# Side-chain replacements in a nanobody against a bacterial P-II nitrogen regulator

The starting design is a 122-residue nanobody (VHH) that sits against a helix and the adjoining loop of its target, a bacterial P-II family nitrogen regulator. All structures and changes in binding described here are computed, not measured.

Target: MKMVTAIIKPFKLDDVREALSAIGVQGVTVTEVKGFGRQKGHTELYRGAEYVVDFLPKVKLELAIDDDVVDQAIEAISSKANTGKIGDGKIFVSPLDQVIRIRTGESGSEAL

Starting design: QVQLQESGGGLVQAGDSLRLSCTTSGSISSIKSMGWFRQAPGEEREFGASIMKLGATFYADSVKGRFTISRDNAKNTVYLQMNSLKAEDTAVYYCAASLGYAIGKVGGYDYWGQGTQVTVSS

The predicted pose of the binder on its target:
């Protein structure tokens, strides 16, 4: 079991969600976030002056999936989120020790 | 431990089509994507097209609509179908393989073929 976390441009959310649905991934949690990275527009001055460093809107998708679905999920997200430009985001894959369905107490792959 | 062999290059006229092939051998089960790059004399390698393990495809804007990448898994071969060729398509074409999910960046590719020359005359 893996947690796949994707940080993507907001306008790509619908395309990515459709592609994930098409491969049978139905449980997706979406969080509105702000990102700060290579798209930096401003520099901070140290002491004596204040200015704003702009965070850009991003969307975080989280999906808990079986190991054999991970390659499909990465390709679906990459295919739809990619523009070829700075700020396309990142995909993180991390192991999950346990997944538990709150309603029933089911655990592991049965709780997905 | 991946070997790549390009073939199908040659001399063609503008407007013609040409199909390149790239056959892989060795430890191929670990390959996550394959790509085609090209290099004109005095220039850096330029992304053309790539295909991921499960069939996702990506194209440079300069070739989109004219070039098609495809794969025959039974033959361990990736193809680049090049249609409506132009003089600016003249280059050495390189096949590349990535153990990661590389798309259009040269640095994401771990293995490279020897290249095949494509020359488009006017």
């Amino acid at each position: 079991m893996k947690m796949v976390t994707a940080i993507i441009k907001p306008f790509k959310l619908d395309d990515v969600r459709e592609a994930l649905s098409a491969i049978g991934v139905q449980g997706v949690t979406v969080t509105e976030v702000k990102g700060f990275g290579r798209q930096k527009g401003h520099t901070e001055l140290y002491r004596g002056a204040e200015y704003v460093v702009d965070f850009l809107p991003k969307v975080k998708l989280e999906l808990a999936i079986d190991d054999d679905v991970v390659d499909q999920a990465i390709e679906a997200i990459s295919s739809k989120a990619n523009t070829g430009k700075i700020g396309d985001g990142k995909i993180f894959v991390s192991p999950l020790d346990q997944v538990i369905r709150i309603r029933t107490g089911e655990s592991g792959s049965e709780a997905l | 431990q991946v070997q790549l062999q390009e073939s199908g290059g040659g001399l063609v006229q503008a407007g013609d089509s040409l199909r390149l092939s790239c056959t892989t051998s060795g430890s191929i089960s670990s390959i996550k994507s394959m790509g085609w790059f090209r290099q004109a004399p005095g220039e850096e390698r330029e992304f053309g097209a790539s295909i991921m393990k499960l069939g996702a495809t990506f194209y440079a804007d300069s070739v989109k609509g004219r070039f098609t990448i495809s794969r025959d898994n039974a033959k361990n071969t990736v193809y680049l179908q090049m249609n409506s060729l132009k003089a600016e398509d003249t280059a050495v074409y390189y096949c590349a393989a990535s153990l990661g999910y590389a798309i259009g960046k040269v640095g994401g590719y771990d293995y490279w073929g020897q290249g095949t020359q494509v020359t488009v005359s006017s």

Residues are numbered sequentially along each chain, not by an antibody scheme. The binder's CDR2 loop cradles target E75, hydrogen bonding to it through the backbone of K53, L54, G55 and A56, while the side chains of M52, L54 and F58 lie along the helix. From CDR1, K32 forms a salt bridge with target D71. From CDR3, Y101 hydrogen bonds to the same aspartate and rests on target I74. Each trial alters the incumbent, the best design so far, and is judged against it.

Trial 1. The replacement I103->T alters a CDR3 residue that only grazes target N82. With I103->T, the predicted affinity of the binder for the target falls. Threonine finds no lasting contact, although binder K53 gains a salt bridge with target D71 and binder A56 settles against E75. Losing a little nonpolar surface may matter, but the contacts do not clearly explain the result.

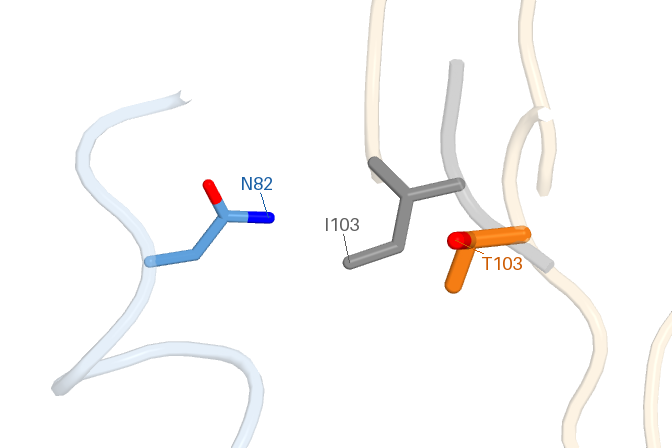
I103->T beside target N82, with the old side chain in gray, the new one in orange and target residues in blue. The close-ups each come from a single predicted structure, whose polar contacts are dashed; only those that persist from model to model count as bonds in the text.

Trial 2. In CDR2, L54->F replaces a leucine that lies across target D71, Q72 and E75. Following L54->F, the binder is predicted to bind more strongly, and this variant becomes the incumbent. Phenylalanine keeps the same partners and the backbone hydrogen bond to E75. Elsewhere, binder K53 pairs with D71 and binder I103 meets target N82, while binder F58 leaves S78 and N82. The broad, flat ring probably covers this stretch of helix better than leucine does.

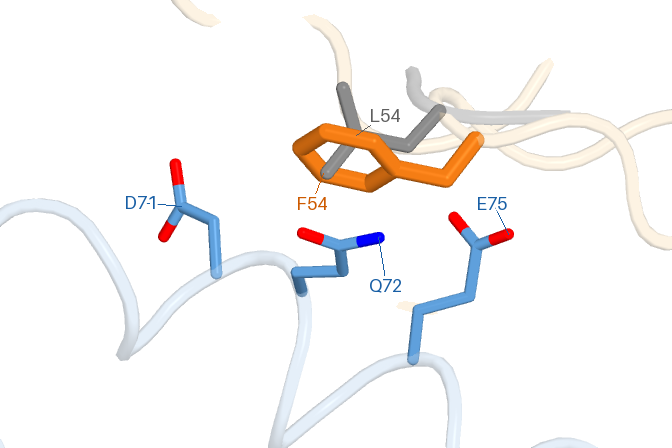
L54->F with target D71, Q72 and E75.

Trial 3. G55->Y adds a large side chain where glycine reaches target E75 through its backbone alone. The expectation is that G55->Y leaves binding about unchanged, so glycine stays. Tyrosine preserves the backbone bond and adds no contact, suggesting that its ring has room but nothing to engage.

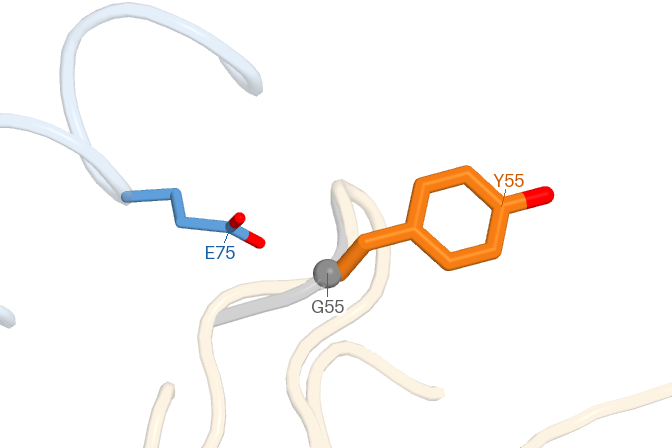
G55->Y with target E75.

Trial 4. Y101->R replaces the CDR3 tyrosine, which hydrogen bonds to target D71 and now rests on both I74 and E75. Y101->R is predicted to give a looser binder than the incumbent. Arginine forms a salt bridge with D71 and still touches I74, but no longer covers E75. An ion pair must pay for the water it displaces, and this one apparently does not make up for the lost ring.

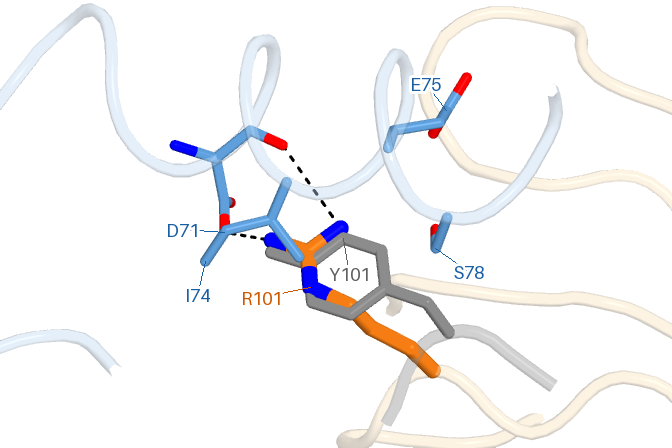
Y101->R with target D71, I74, E75 and S78.

Trial 5. Y101->F removes the hydroxyl from the same tyrosine, and with it the means of hydrogen bonding to target D71. With Y101->F, the computed affinity rises, and the replacement is carried forward. The ring now lies against target D71, I74 and E75. A hydrogen bond at an interface often merely replaces one to water, so the likely lesson is that close packing is worth more here than the hydroxyl.

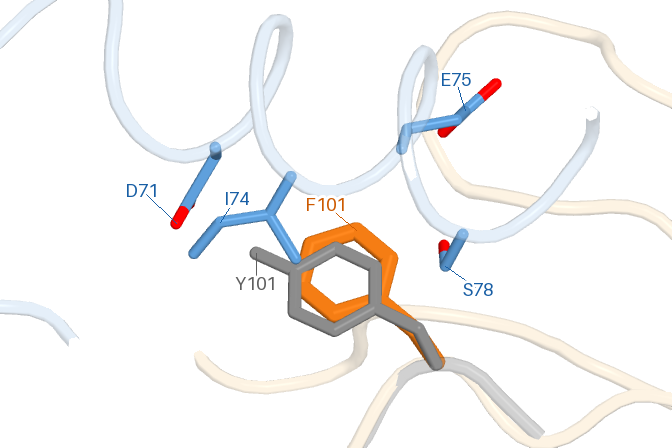
Y101->F with target D71, I74, E75 and S78.

Trial 6. M52->L puts a shorter, branched side chain in place of a CDR2 methionine that touches target E75 and S79. Following M52->L, the binder is expected to bind about as strongly as before, and methionine is retained. Leucine keeps E75 and gives up S79, a contact that seems to contribute little.

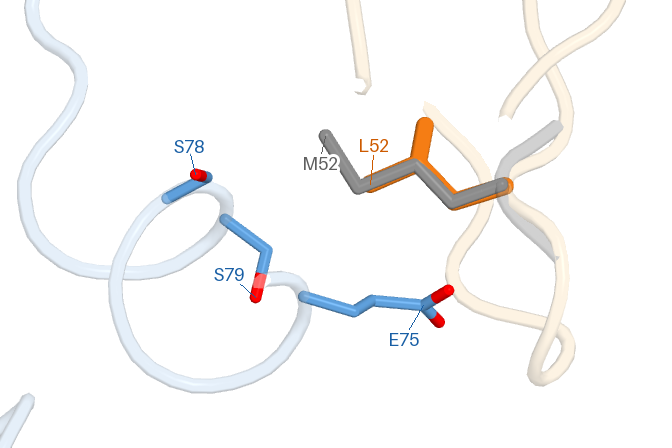
M52->L with target E75, S78 and S79.

Trial 7. K32->D reverses the charge of the CDR1 lysine that lies against target D71 and forms a salt bridge with it. The prediction is that K32->D greatly weakens binding. The variant cannot be placed reliably on the target, so its contacts are unknown. Most plausibly, attraction to D71 gives way to repulsion between carboxylates.

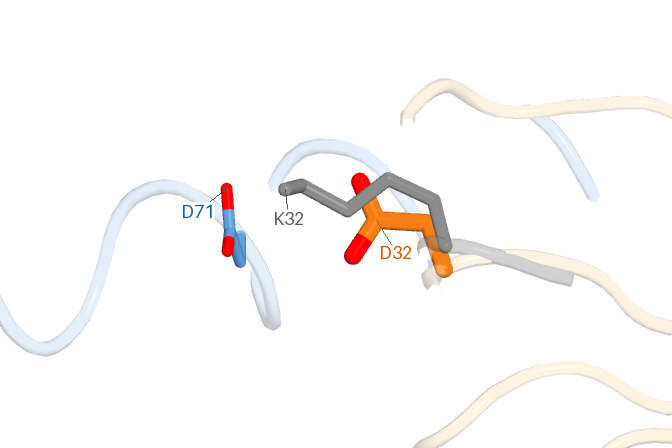
K32->D, overlaid on the incumbent's pose, with target D71.

Trial 8. A56->N replaces a CDR2 alanine that touches target E75 and hydrogen bonds to it through the backbone. A56->N is predicted to make a tighter binder, which becomes the new incumbent. Asparagine retains the backbone bond, adds a side-chain hydrogen bond to E75 and reaches target S79. It probably helps by extending the network around the glutamate without disturbing the loop.

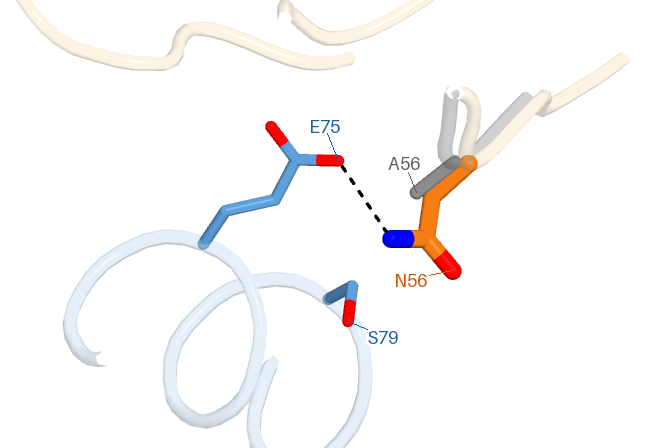
A56->N with target E75 and S79.

Trial 9. F54->M exchanges the ring lying over target D71, Q72 and E75 for a flexible chain. With F54->M, the modelled affinity falls. Methionine keeps Q72 and E75 and reaches target I23, but leaves D71, and binder G55 and N56 lose their backbone bonds to E75. The ring may therefore help to seat the neighbouring backbone as well as cover the helix.

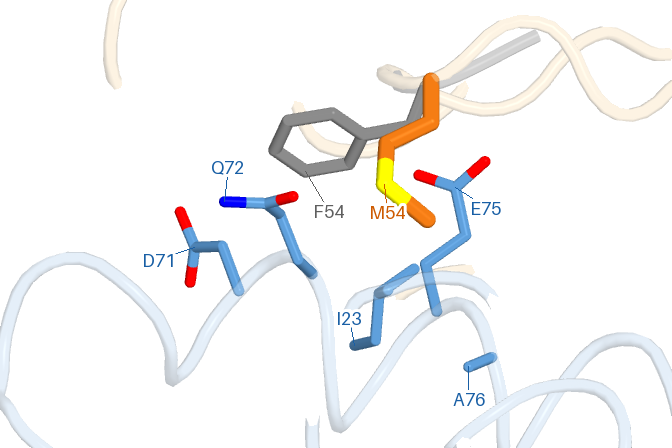
F54->M with target I23, D71, Q72, E75 and A76.

Trial 10. F54->D puts a small acidic residue at the same site, over target D71, Q72 and E75. Following F54->D, the binder is predicted to bind far more weakly. No trustworthy arrangement of the complex emerges. The likely penalty is twofold: the ring's packing disappears, and a negative charge arrives beside the acidic D71 and E75.

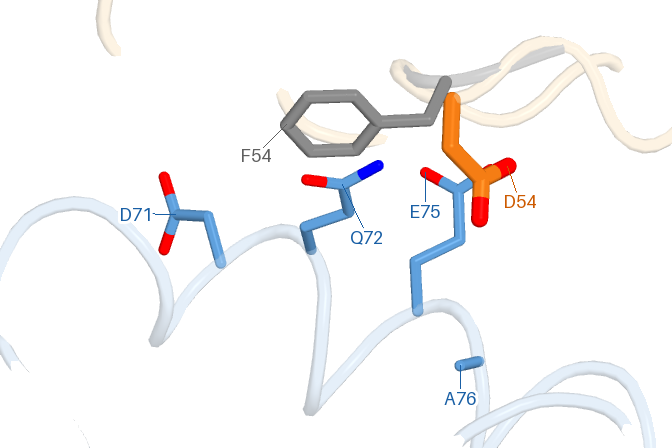
F54->D, overlaid on the incumbent's pose, with target D71, Q72, E75 and A76.

Trial 11. F101->L substitutes an aliphatic side chain for the CDR3 ring that contacts target D71, I74 and E75. The expectation is that F101->L weakens binding. Leucine touches I74 and E75 but not D71, and binder K32 shifts to I74, losing its salt bridge with D71. Hydrophobicity alone appears insufficient, perhaps because the ring's shape also helps keep the lysine in place.

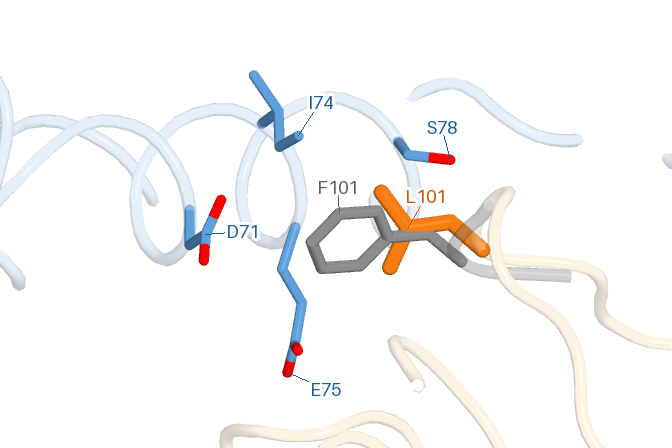
F101->L with target D71, I74, E75 and S78.

Trial 12. F101->K brings a positive charge to where the ring meets target I74 and the acidic D71 and E75. F101->K is predicted to give a much looser binder than the incumbent. Its position on the target is too uncertain for contacts to be read. As with arginine, a complementary charge seems a poor substitute for an aromatic surface here.

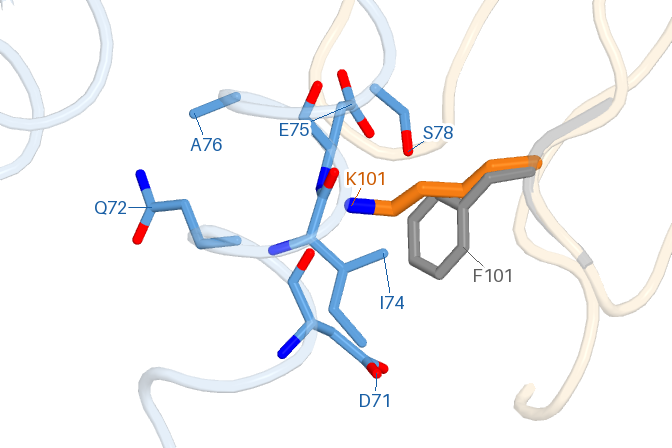
F101->K, overlaid on the incumbent's pose, with target residues including D71, I74 and E75.

Trial 13. F101->N sets a small, neutral amide in place of the ring on target D71, I74 and E75. With F101->N, the computed affinity falls sharply. Asparagine hydrogen bonds to D71 and touches I74, but not E75. Binder K53 loses its salt bridge to D71, M52 leaves target S79, and binder K105 loses a hydrogen bond to the backbone of target G84. New packing by binder N56 and F58 does not compensate. The short side chain probably fills too little space to keep the interface seated.

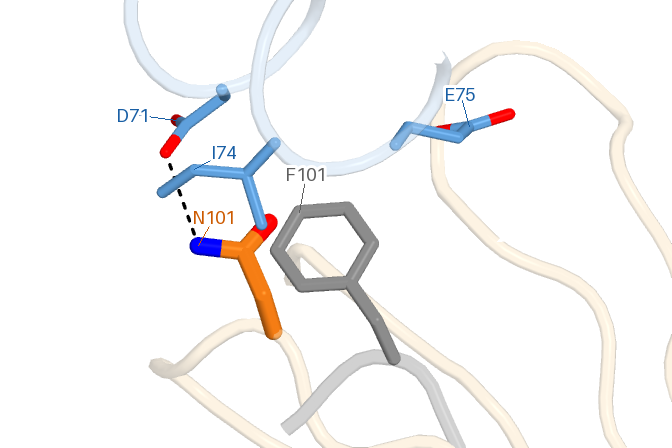
F101->N with target D71, I74 and E75.

Trial 14. M52->L is tried again, now with N56 in the binder and the methionine touching target E75, S78 and S79. Following M52->L, predicted binding is about as strong as before, and the incumbent stands. Leucine again contacts only E75, which supports the inference that reaching the serines from this position matters little.

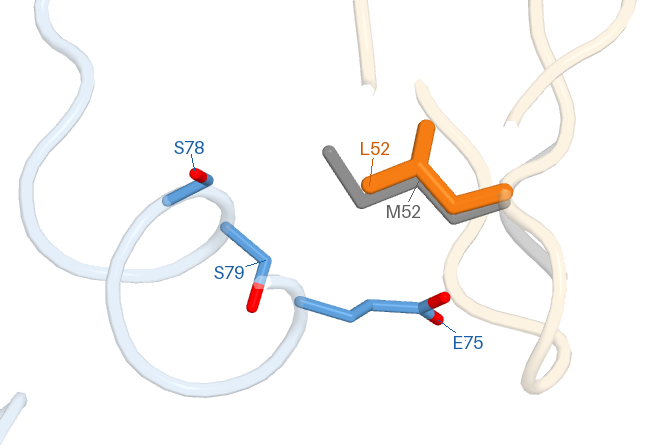
M52->L with target E75, S78 and S79.

Trial 15. N56->I places a nonpolar residue where asparagine touches target S79 and bonds to E75 through both backbone and side chain. The prediction is that N56->I greatly weakens binding. Isoleucine keeps S79 but makes no hydrogen bond to E75, and neighbouring G55 loses its bond too. Smaller packing changes occur around target S79 and N82. Isoleucine branches at the beta carbon, which restricts the backbone and may distort the turn around the glutamate.

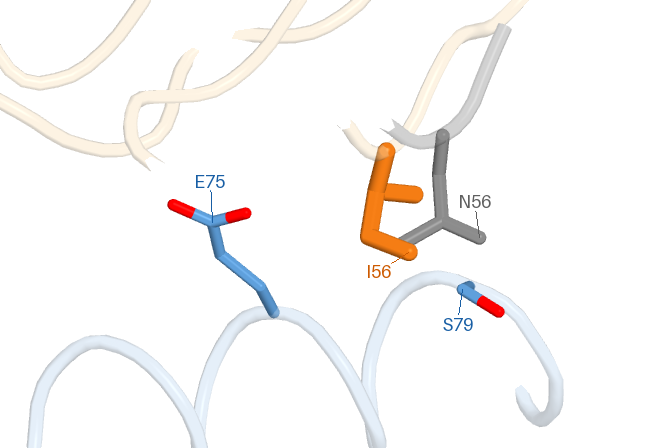
N56->I with target E75 and S79.

Trial 16. F58->I replaces a CDR2 ring that rests on target S79. F58->I is expected to make a looser binder than the incumbent. Isoleucine still touches S79, and binder N56 and I103 gain contacts, but M52 leaves S79, while at target D71 binder K32 loses its packing and K53 its salt bridge. The ring may help set how the binder lies along the helix, since its own contact does not explain the difference.

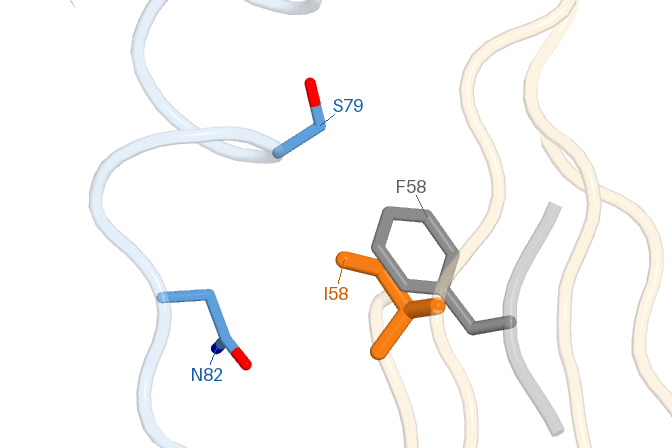
F58->I with target S79 and N82.

Trial 17. N56->V puts valine in place of the asparagine that hydrogen bonds to target E75 and touches S79. With N56->V, the predicted affinity falls. Valine lies against both residues, but positions 55 and 56 of the binder no longer hydrogen bond to E75, and F58 moves from target S79 to S78 and N82. Because alanine, also nonpolar, supports the backbone bonds, beta branching is the likelier cause of their loss.

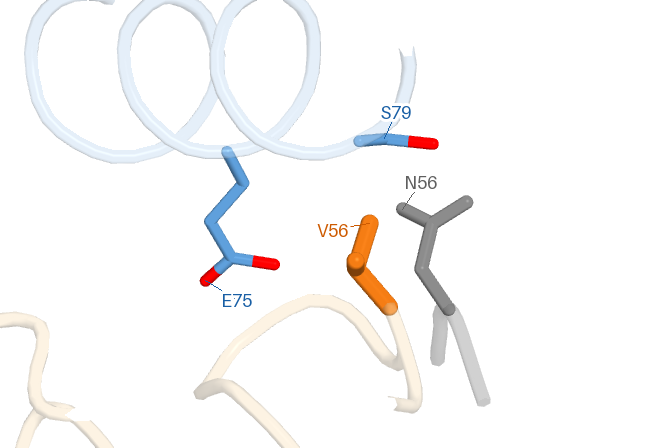
N56->V with target E75 and S79.

The best design overall carries L54->F/A56->N/Y101->F and is predicted to bind far more strongly than the starting design, through a confidently modelled interface.

Final design: QVQLQESGGGLVQAGDSLRLSCTTSGSISSIKSMGWFRQAPGEEREFGASIMKFGNTFYADSVKGRFTISRDNAKNTVYLQMNSLKAEDTAVYYCAASLGFAIGKVGGYDYWGQGTQVTVSS

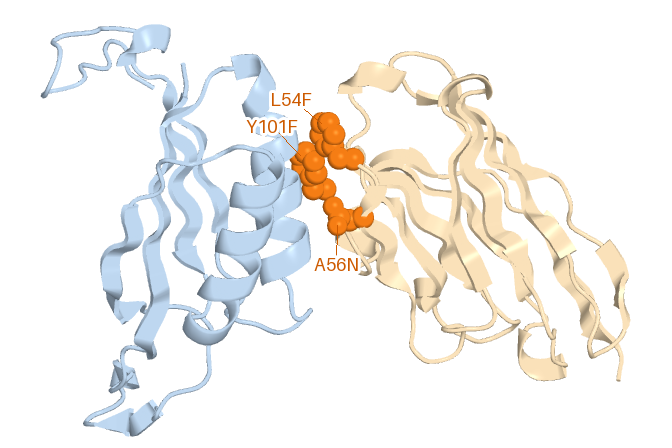
The final complex, with the target in pale blue, the binder in pale orange and the side chains that differ from the start as orange spheres.

Against this target, the predictions favor a binder organized around the acidic helix residues D71 and E75. Phenylalanines at binder positions 54 and 101 cover these residues, along with Q72 and I74 respectively. Binder K32 supplies a positive partner for D71, and the backbone of positions 53 to 56 holds E75, aided by asparagine at 56. Phenylalanine is preferred to isoleucine at 58, whereas 52 accepts leucine and 55 accepts tyrosine without clear gain. At the target's loop, binder I103 meets N82 and is preferred to threonine. Binder K53 and K105 also reach target D71 and G84 respectively, though no trial tests them.

The predictions disfavor acidic side chains at 32 and 54, methionine at 54, beta-branched residues at 56, and giving up the ring at 101, even for a salt bridge or hydrogen bond.